A shallow run of loop and strand asks a binder to cover exposed nonpolar side chains while also satisfying the backbone amides and carbonyls between them. This was the problem posed by a thioredoxin-like fold domain-containing protein from Chloroflexota, approached here with an antibody Fv. All structures and binding effects were computed rather than measured, and may be mistaken.

Target sequence: MNSETTAATEAAAGVAAGDTPPPPITLDIFITQHCGNCAYAHEVAADIRQRYPQIRVRLIDLQCTTEPIPEAVFATPTYLLNGRVWSLGNPSPTQIQETLATLCLH

Starting Fv: VH: QVQLVETGGGLVQPGGSLRLSCEASEITSSAYLDTWVRQAPGKGLEWVSLILNEGYSLLSDSLKGRFTVSRDNSKNTMNLEMNSLRAGDTAVYYCARTTKKRGIIKDVWGQGTTVTVSS VL: AIQLTQSPSSLSASVGDRVTITCQATHDILKALNWYQQKPGKAPKLLIYDASKLQTGVPSRFSGSGFGTTFTFTISSLQPEDIATYFCHQSLDFPSIFGPGTKVEIK

Heavy- and light-chain residues carry the prefixes H: and L:, and target residues carry none. Numbering is sequential along each chain and follows no antibody scheme. Initially, the heavy chain covered the target's Glu71–Phe74 loop and Val85–Leu88 strand, while the light chain met Thr32, His34–Asn37 and Phe74–Thr76. Each round was compared with the baseline, the best design up to that point.

Round 1 combined threonine in place of H:Ser30, valine in place of H:Leu58 and phenylalanine in place of L:Leu92, and made the predicted interaction far weaker. The heavy-chain residues had only grazed Glu71 and Leu88, whereas L:Leu92, in CDR-L3, had rested against Cys35 and hydrogen-bonded to Thr76 through its backbone. An aromatic ring may have crowded that pairing, but no reliable complex emerged and no substitution was isolated.

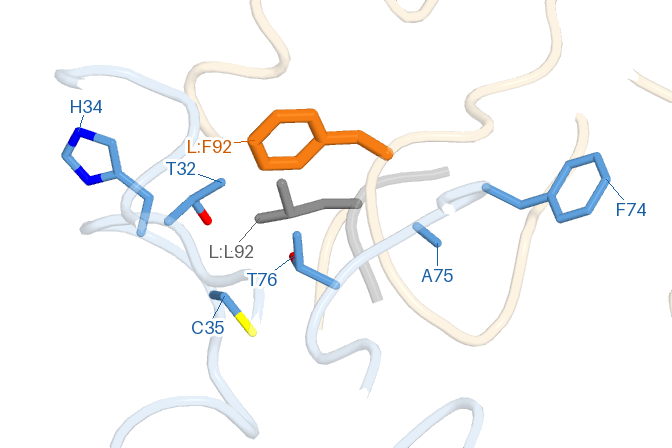
Phenylalanine in place of L:Leu92 near His34, Cys35 and Thr76, with the old side chain gray, the new one orange and target residues blue. Each close-up shows one of several predicted models, with close polar atoms joined by dashes; some don't hold up in repeat predictions, and the text doesn't count them.

In round 2, proline in place of H:Tyr56 improved predicted binding and was carried forward. This CDR-H2 position stayed in contact with Val85 through Leu88, although its hydrogen bond to the Leu88 backbone disappeared, as did those from H:Glu54 to Val85 and H:Lys100 to Val73. The contacts alone did not explain the gain; a compact, rigid ring may have fitted the strand better.

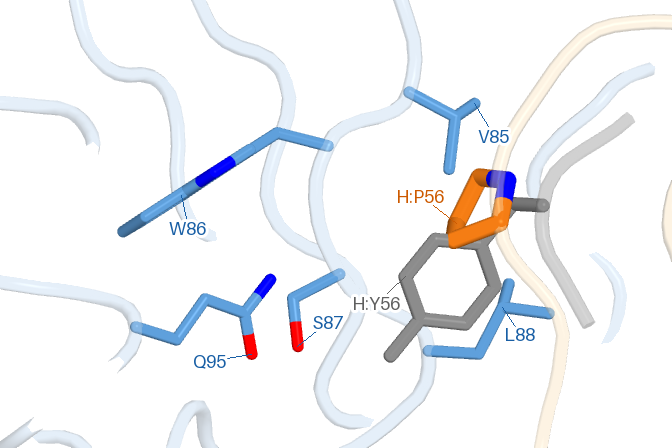
Proline in place of H:Tyr56 beside Val85, Trp86, Ser87 and Leu88.

In round 3, serine in place of H:Leu52 was beneficial to modeled binding and joined the baseline. Leucine had leaned on Phe74 and Val85, while serine merely brushed Val85 and Leu88. However, H:Leu50 now reached Leu88, and H:Glu54 lay against Val85 and regained its hydrogen bond there. Removing bulk plausibly let CDR-H2 settle onto the strand, outweighing lost contacts such as that of L:Phe94 with Phe74.

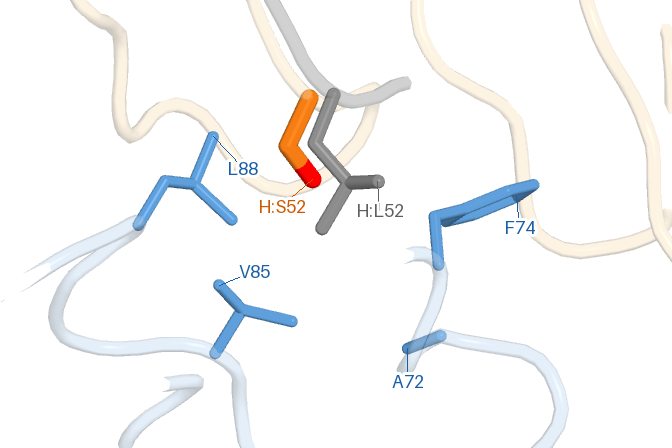
Serine in place of H:Leu52 near Phe74, Val85 and Leu88.

For round 4, modeling suggested that tyrosine in place of H:Lys100, serine in place of L:Asp93 and glutamate in place of L:Phe94 greatly loosened binding. The original residues had engaged Val73 and Phe74, Cys35 and Gly36, and Ala75 and Leu88, respectively. The variant could not be placed with confidence. A carboxylate facing the nonpolar surface formerly covered by L:Phe94 was one possible cause.

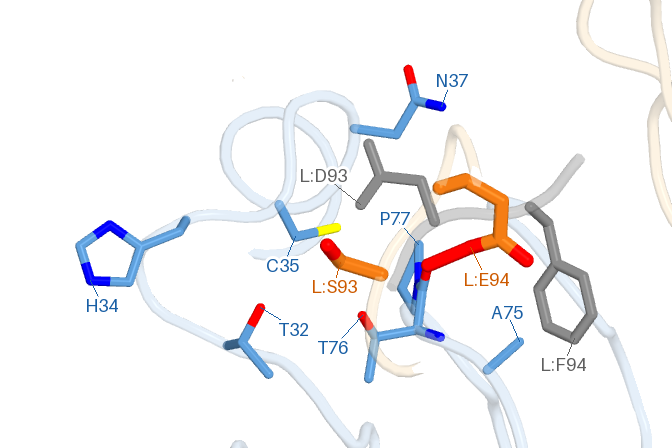
Glutamate in place of L:Phe94 and serine in place of L:Asp93 near Cys35, Asn37, Ala75 and Thr76.

In round 5, asparagine in place of H:Arg102 made the predicted interaction neither stronger nor weaker. Both residues hydrogen-bonded to Glu71 through their own backbone, so this CDR-H3 contact apparently did not need the arginine side chain. The baseline was retained.

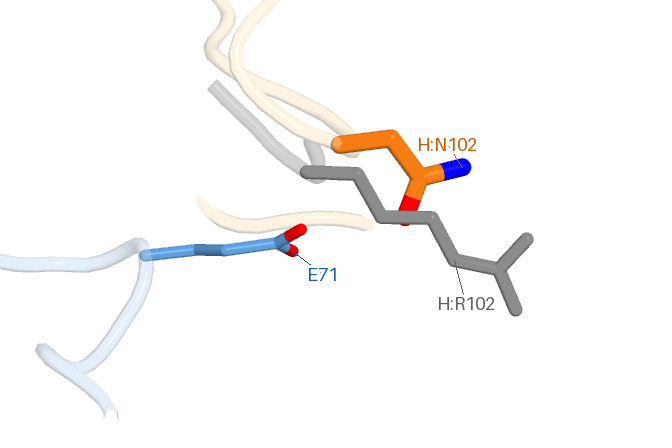
Asparagine in place of H:Arg102 beside Glu71.

Aspartate in place of H:Arg102, in round 6, did essentially nothing to predicted binding and was not adopted. The backbone bond persisted even with a like charge near Glu71, suggesting that charge mattered little at this position.

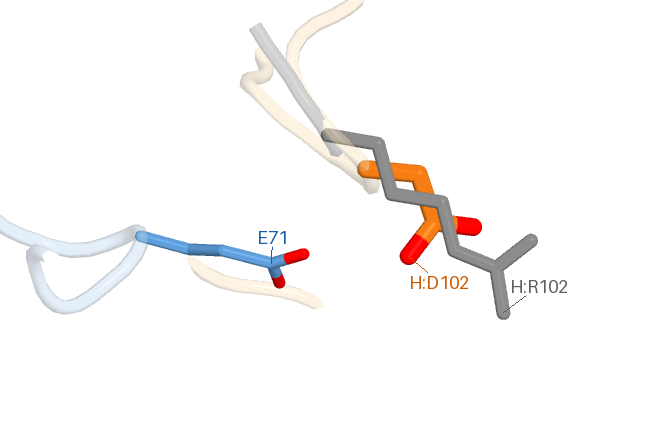
Aspartate in place of H:Arg102 beside Glu71.

Round 7 introduced aspartate in place of H:Pro56, histidine in place of H:Lys100 and proline in place of L:Ser91, a set computed to be highly detrimental. No dependable binding mode was found. Aspartate may have been ill suited to Val85, Trp86 and Leu88, but the set also removed the lysine bonded to Val73 and constrained CDR-L3 where serine had skimmed Phe74 and Ala75.

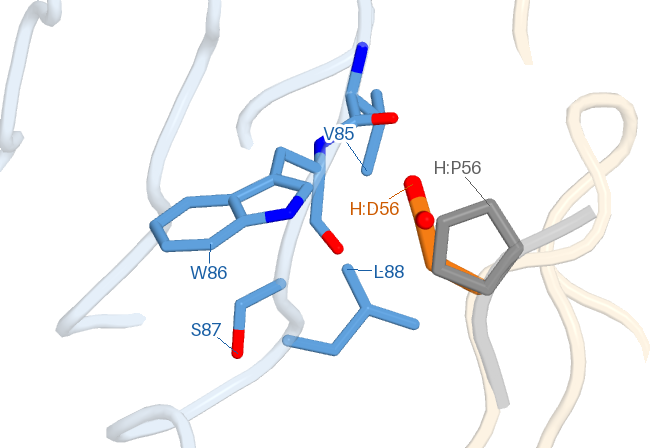
Aspartate in place of H:Pro56 near Val85, Trp86 and Leu88, with the variant laid onto the earlier pose.

In round 8, tyrosine in place of H:Glu54, serine in place of L:Asp93 and threonine in place of L:Phe94 loosened binding in the model. H:Tyr54 touched Arg84 and Val85 but lacked the hydrogen bond to Val85, and L:Ser93 kept Cys35 but lost the bond to Gly36. L:Thr94 bonded to Thr76 yet gave up Asn37, Ala75 and Leu88. Reduced nonpolar coverage may have contributed, although the effects could not be separated.

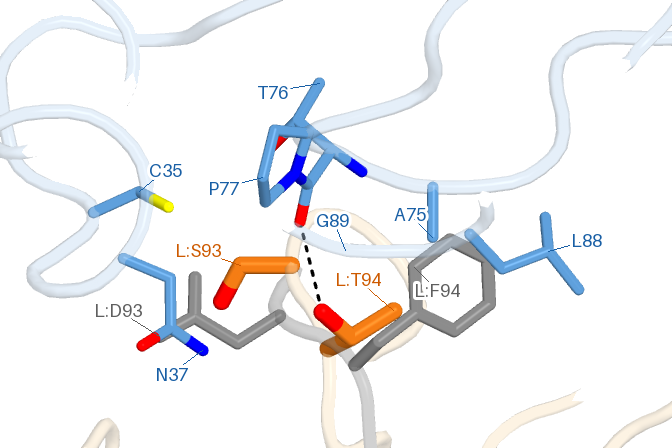
Threonine in place of L:Phe94 and serine in place of L:Asp93 near Cys35, Asn37, Ala75, Thr76 and Leu88.

Round 9 brought isoleucine in place of H:Ser52, phenylalanine in place of H:Leu58 and threonine in place of L:Asp28, making the predicted interaction much weaker. The geometry of the complex became uncertain. Renewed bulk near Val85 and Leu88 could have been responsible, as could removal of the CDR-L1 aspartate that had hydrogen-bonded to His34.

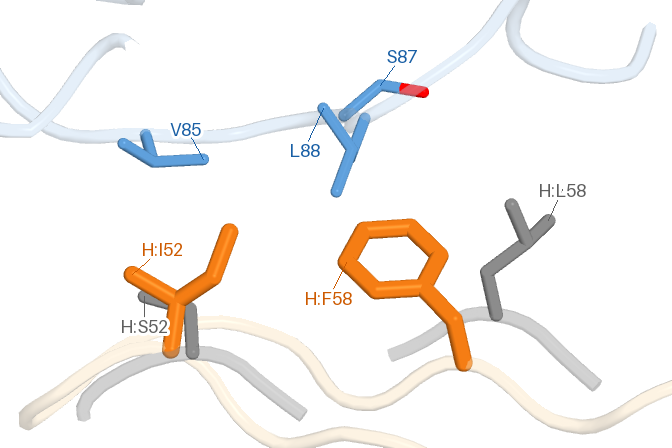
Isoleucine in place of H:Ser52 and phenylalanine in place of H:Leu58 near Val85, Ser87 and Leu88.

In round 10, leucine in place of H:Lys100, arginine in place of H:Lys101 and glutamate in place of L:Phe94 sharply reduced predicted binding. The Fv shifted on the target. H:Arg101 still met Glu71, but H:Leu100 lost Val73 and Phe74, and H:Arg102 lost its bond to Glu71. L:Glu94 retained only a faint contact with Ala75. Both CDR3 loops thus lost footholds, and neither could be blamed alone.

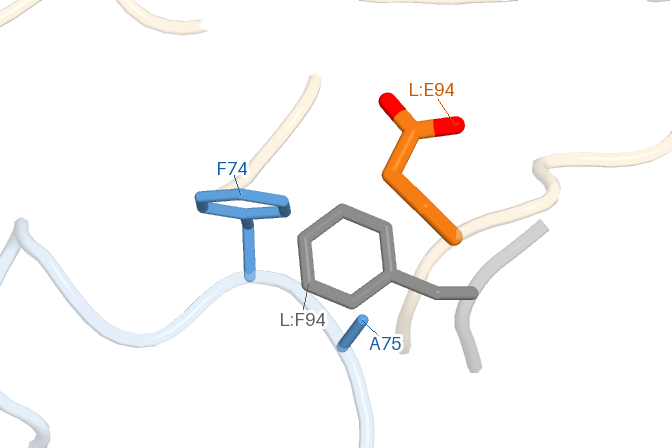
Glutamate in place of L:Phe94 near Phe74 and Ala75, with the two models superimposed.

In round 11, glutamine in place of H:Tyr32, arginine in place of H:Lys100 and histidine in place of H:Lys101 were together detrimental to modeled binding. H:Gln32 remained marginal to Phe74, as tyrosine had been. H:Arg100 contacted Glu71 and Phe74 without bonding to the Val73 backbone, and H:His101 scarcely reached Glu71. A new salt bridge between H:Glu54 and Arg84 did not compensate for what was presumably a poorer fit along CDR-H3.

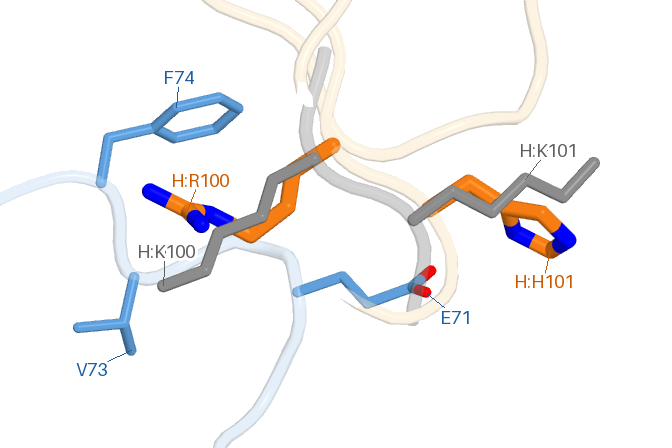
Arginine in place of H:Lys100 and histidine in place of H:Lys101 near Glu71, Val73 and Phe74.

For round 12, the model indicated that tyrosine in place of H:Pro56 greatly loosened binding. The restored tyrosine kept Leu88 but not Val85 or Trp86. H:Leu50 left Leu88, and the CDR-H3 bonds to Val73 and Glu71 were lost. Proline was therefore favored with either leucine or serine at H:52, perhaps because it seated the whole heavy chain better.

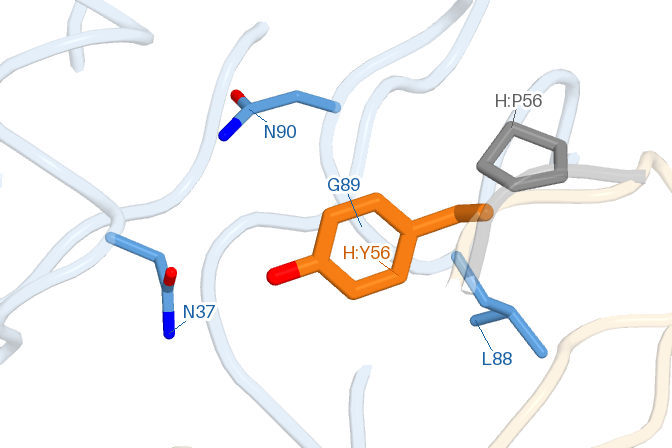
Tyrosine in place of H:Pro56 near Asn37, Leu88 and Gly89, with the two models superimposed.

In round 13, methionine in place of L:Leu92 left the predicted interaction about as strong as the baseline's and was not kept. Side-chain contact moved from Thr32 and His34 to His34 and Cys35, while the backbone bonds to Thr76 held. H:Lys100 lost its bond to Val73 without evident cost.

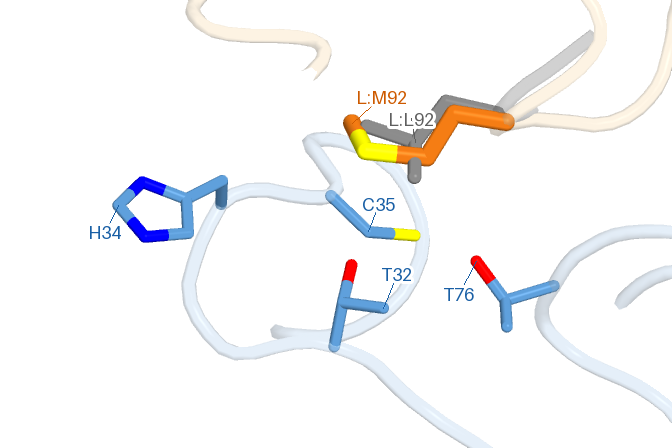
Methionine in place of L:Leu92 near Thr32, His34, Cys35 and Thr76.

Isoleucine in place of L:Leu92, in round 14, likewise had essentially no effect on predicted binding and was set aside. It retained Thr32 and the Thr76 bonds but not His34. The position seemed to accept varied aliphatic side chains while its backbone stayed paired.

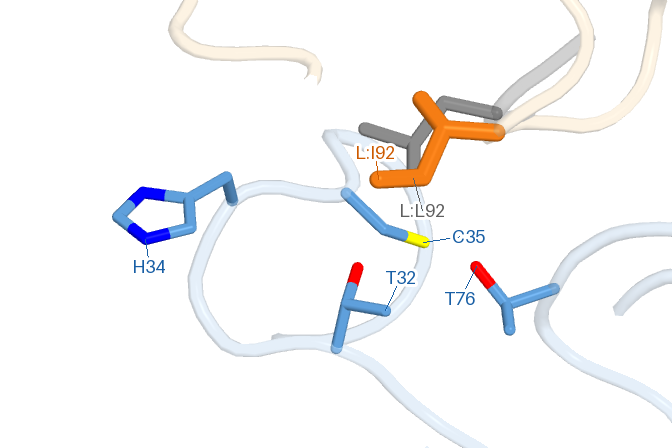
Isoleucine in place of L:Leu92 near Thr32, His34, Cys35 and Thr76.

In round 15, tryptophan in place of L:Asp93 was neutral for computed binding, leaving the baseline unchanged. The indole lay against Cys35 and Gly36, the hydrogen bond to Gly36 disappeared, and L:Leu92 lost His34. Added surface contact may have roughly offset these losses.

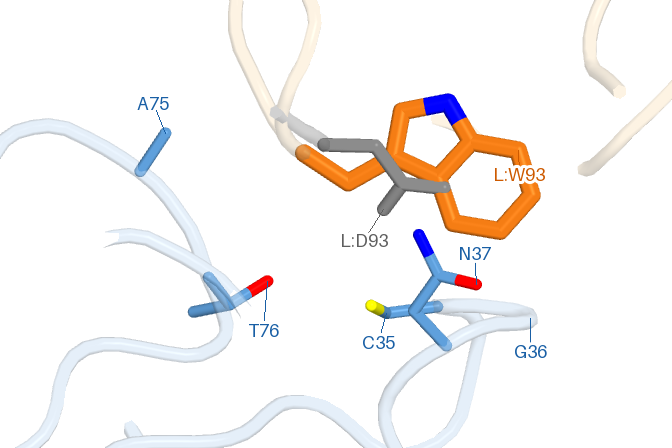
Tryptophan in place of L:Asp93 near Cys35, Gly36 and Asn37.

In round 16, proline in place of H:Ser29, serine in place of H:Asp107 and asparagine in place of L:Pro95 tightened binding in the model, and all were adopted. None of these positions contacted the target consistently, before or after. L:Leu30 gained Thr32 and L:Phe94 gained contact with Thr76, while L:Asp93 lost Cys35 and Gly36 and L:Phe94 lost its bond to Asn37. The benefit was presumably indirect, through loop conformation, and could not be assigned to one substitution.

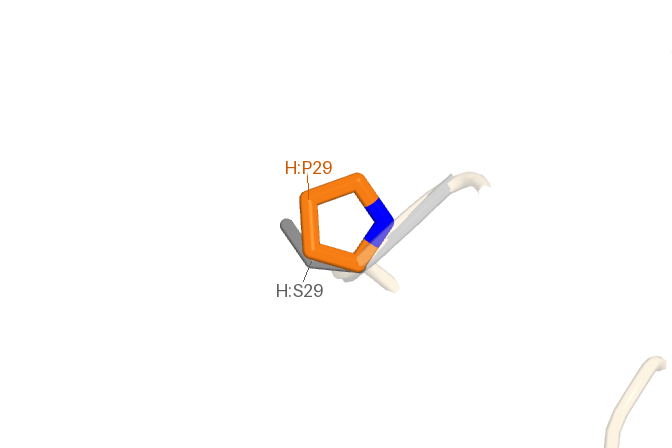
Proline in place of H:Ser29, with no target residue close enough to be drawn.

The best design overall carried H:Pro29, H:Ser52, H:Pro56, H:Ser107 and L:Asn95. It was predicted to bind far better than the starting Fv, with a confidently modeled interface.

Final Fv: VH: QVQLVETGGGLVQPGGSLRLSCEASEITPSAYLDTWVRQAPGKGLEWVSLISNEGPSLLSDSLKGRFTVSRDNSKNTMNLEMNSLRAGDTAVYYCARTTKKRGIIKSVWGQGTTVTVSS VL: AIQLTQSPSSLSASVGDRVTITCQATHDILKALNWYQQKPGKAPKLLIYDASKLQTGVPSRFSGSGFGTTFTFTISSLQPEDIATYFCHQSLDFNSIFGPGTKVEIK

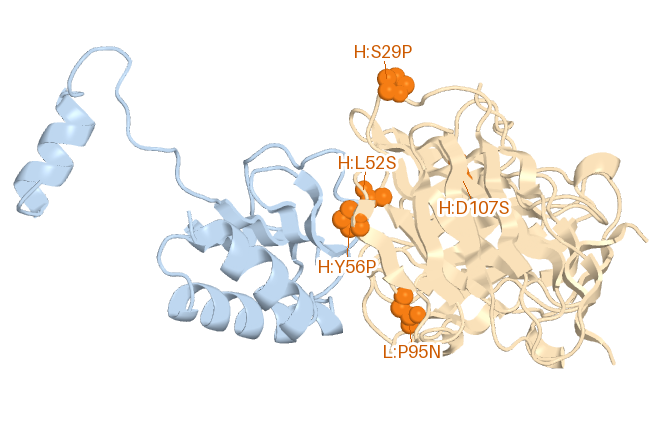
The whole final complex, with the target pale blue, the binder pale orange and side chains differing from the start shown as orange spheres.

Overall, the predictions favored close nonpolar coverage supported by backbone hydrogen bonds. Along Val85–Leu88, they preferred proline to tyrosine at H:56 and, alongside that proline, a small serine at H:52, with H:Leu50 and H:Glu54 completing the contact. Phe74 was covered by H:Leu33, H:Thr98 and H:Lys100, and Glu71 was met by H:Ala31, H:Lys101 and the backbone of H:102. On the light chain, L:Asp28 and L:Leu30 engaged His34, an aliphatic residue at L:92 paired its backbone with Thr76, and aromatic L:Phe94 covered Ala75 and Leu88. H:102 and L:93 tolerated very different side chains. Polar replacements for L:Phe94, any replacement for H:Lys100 and added bulk at H:52 and H:58 appeared best avoided, although each was tested only alongside other substitutions.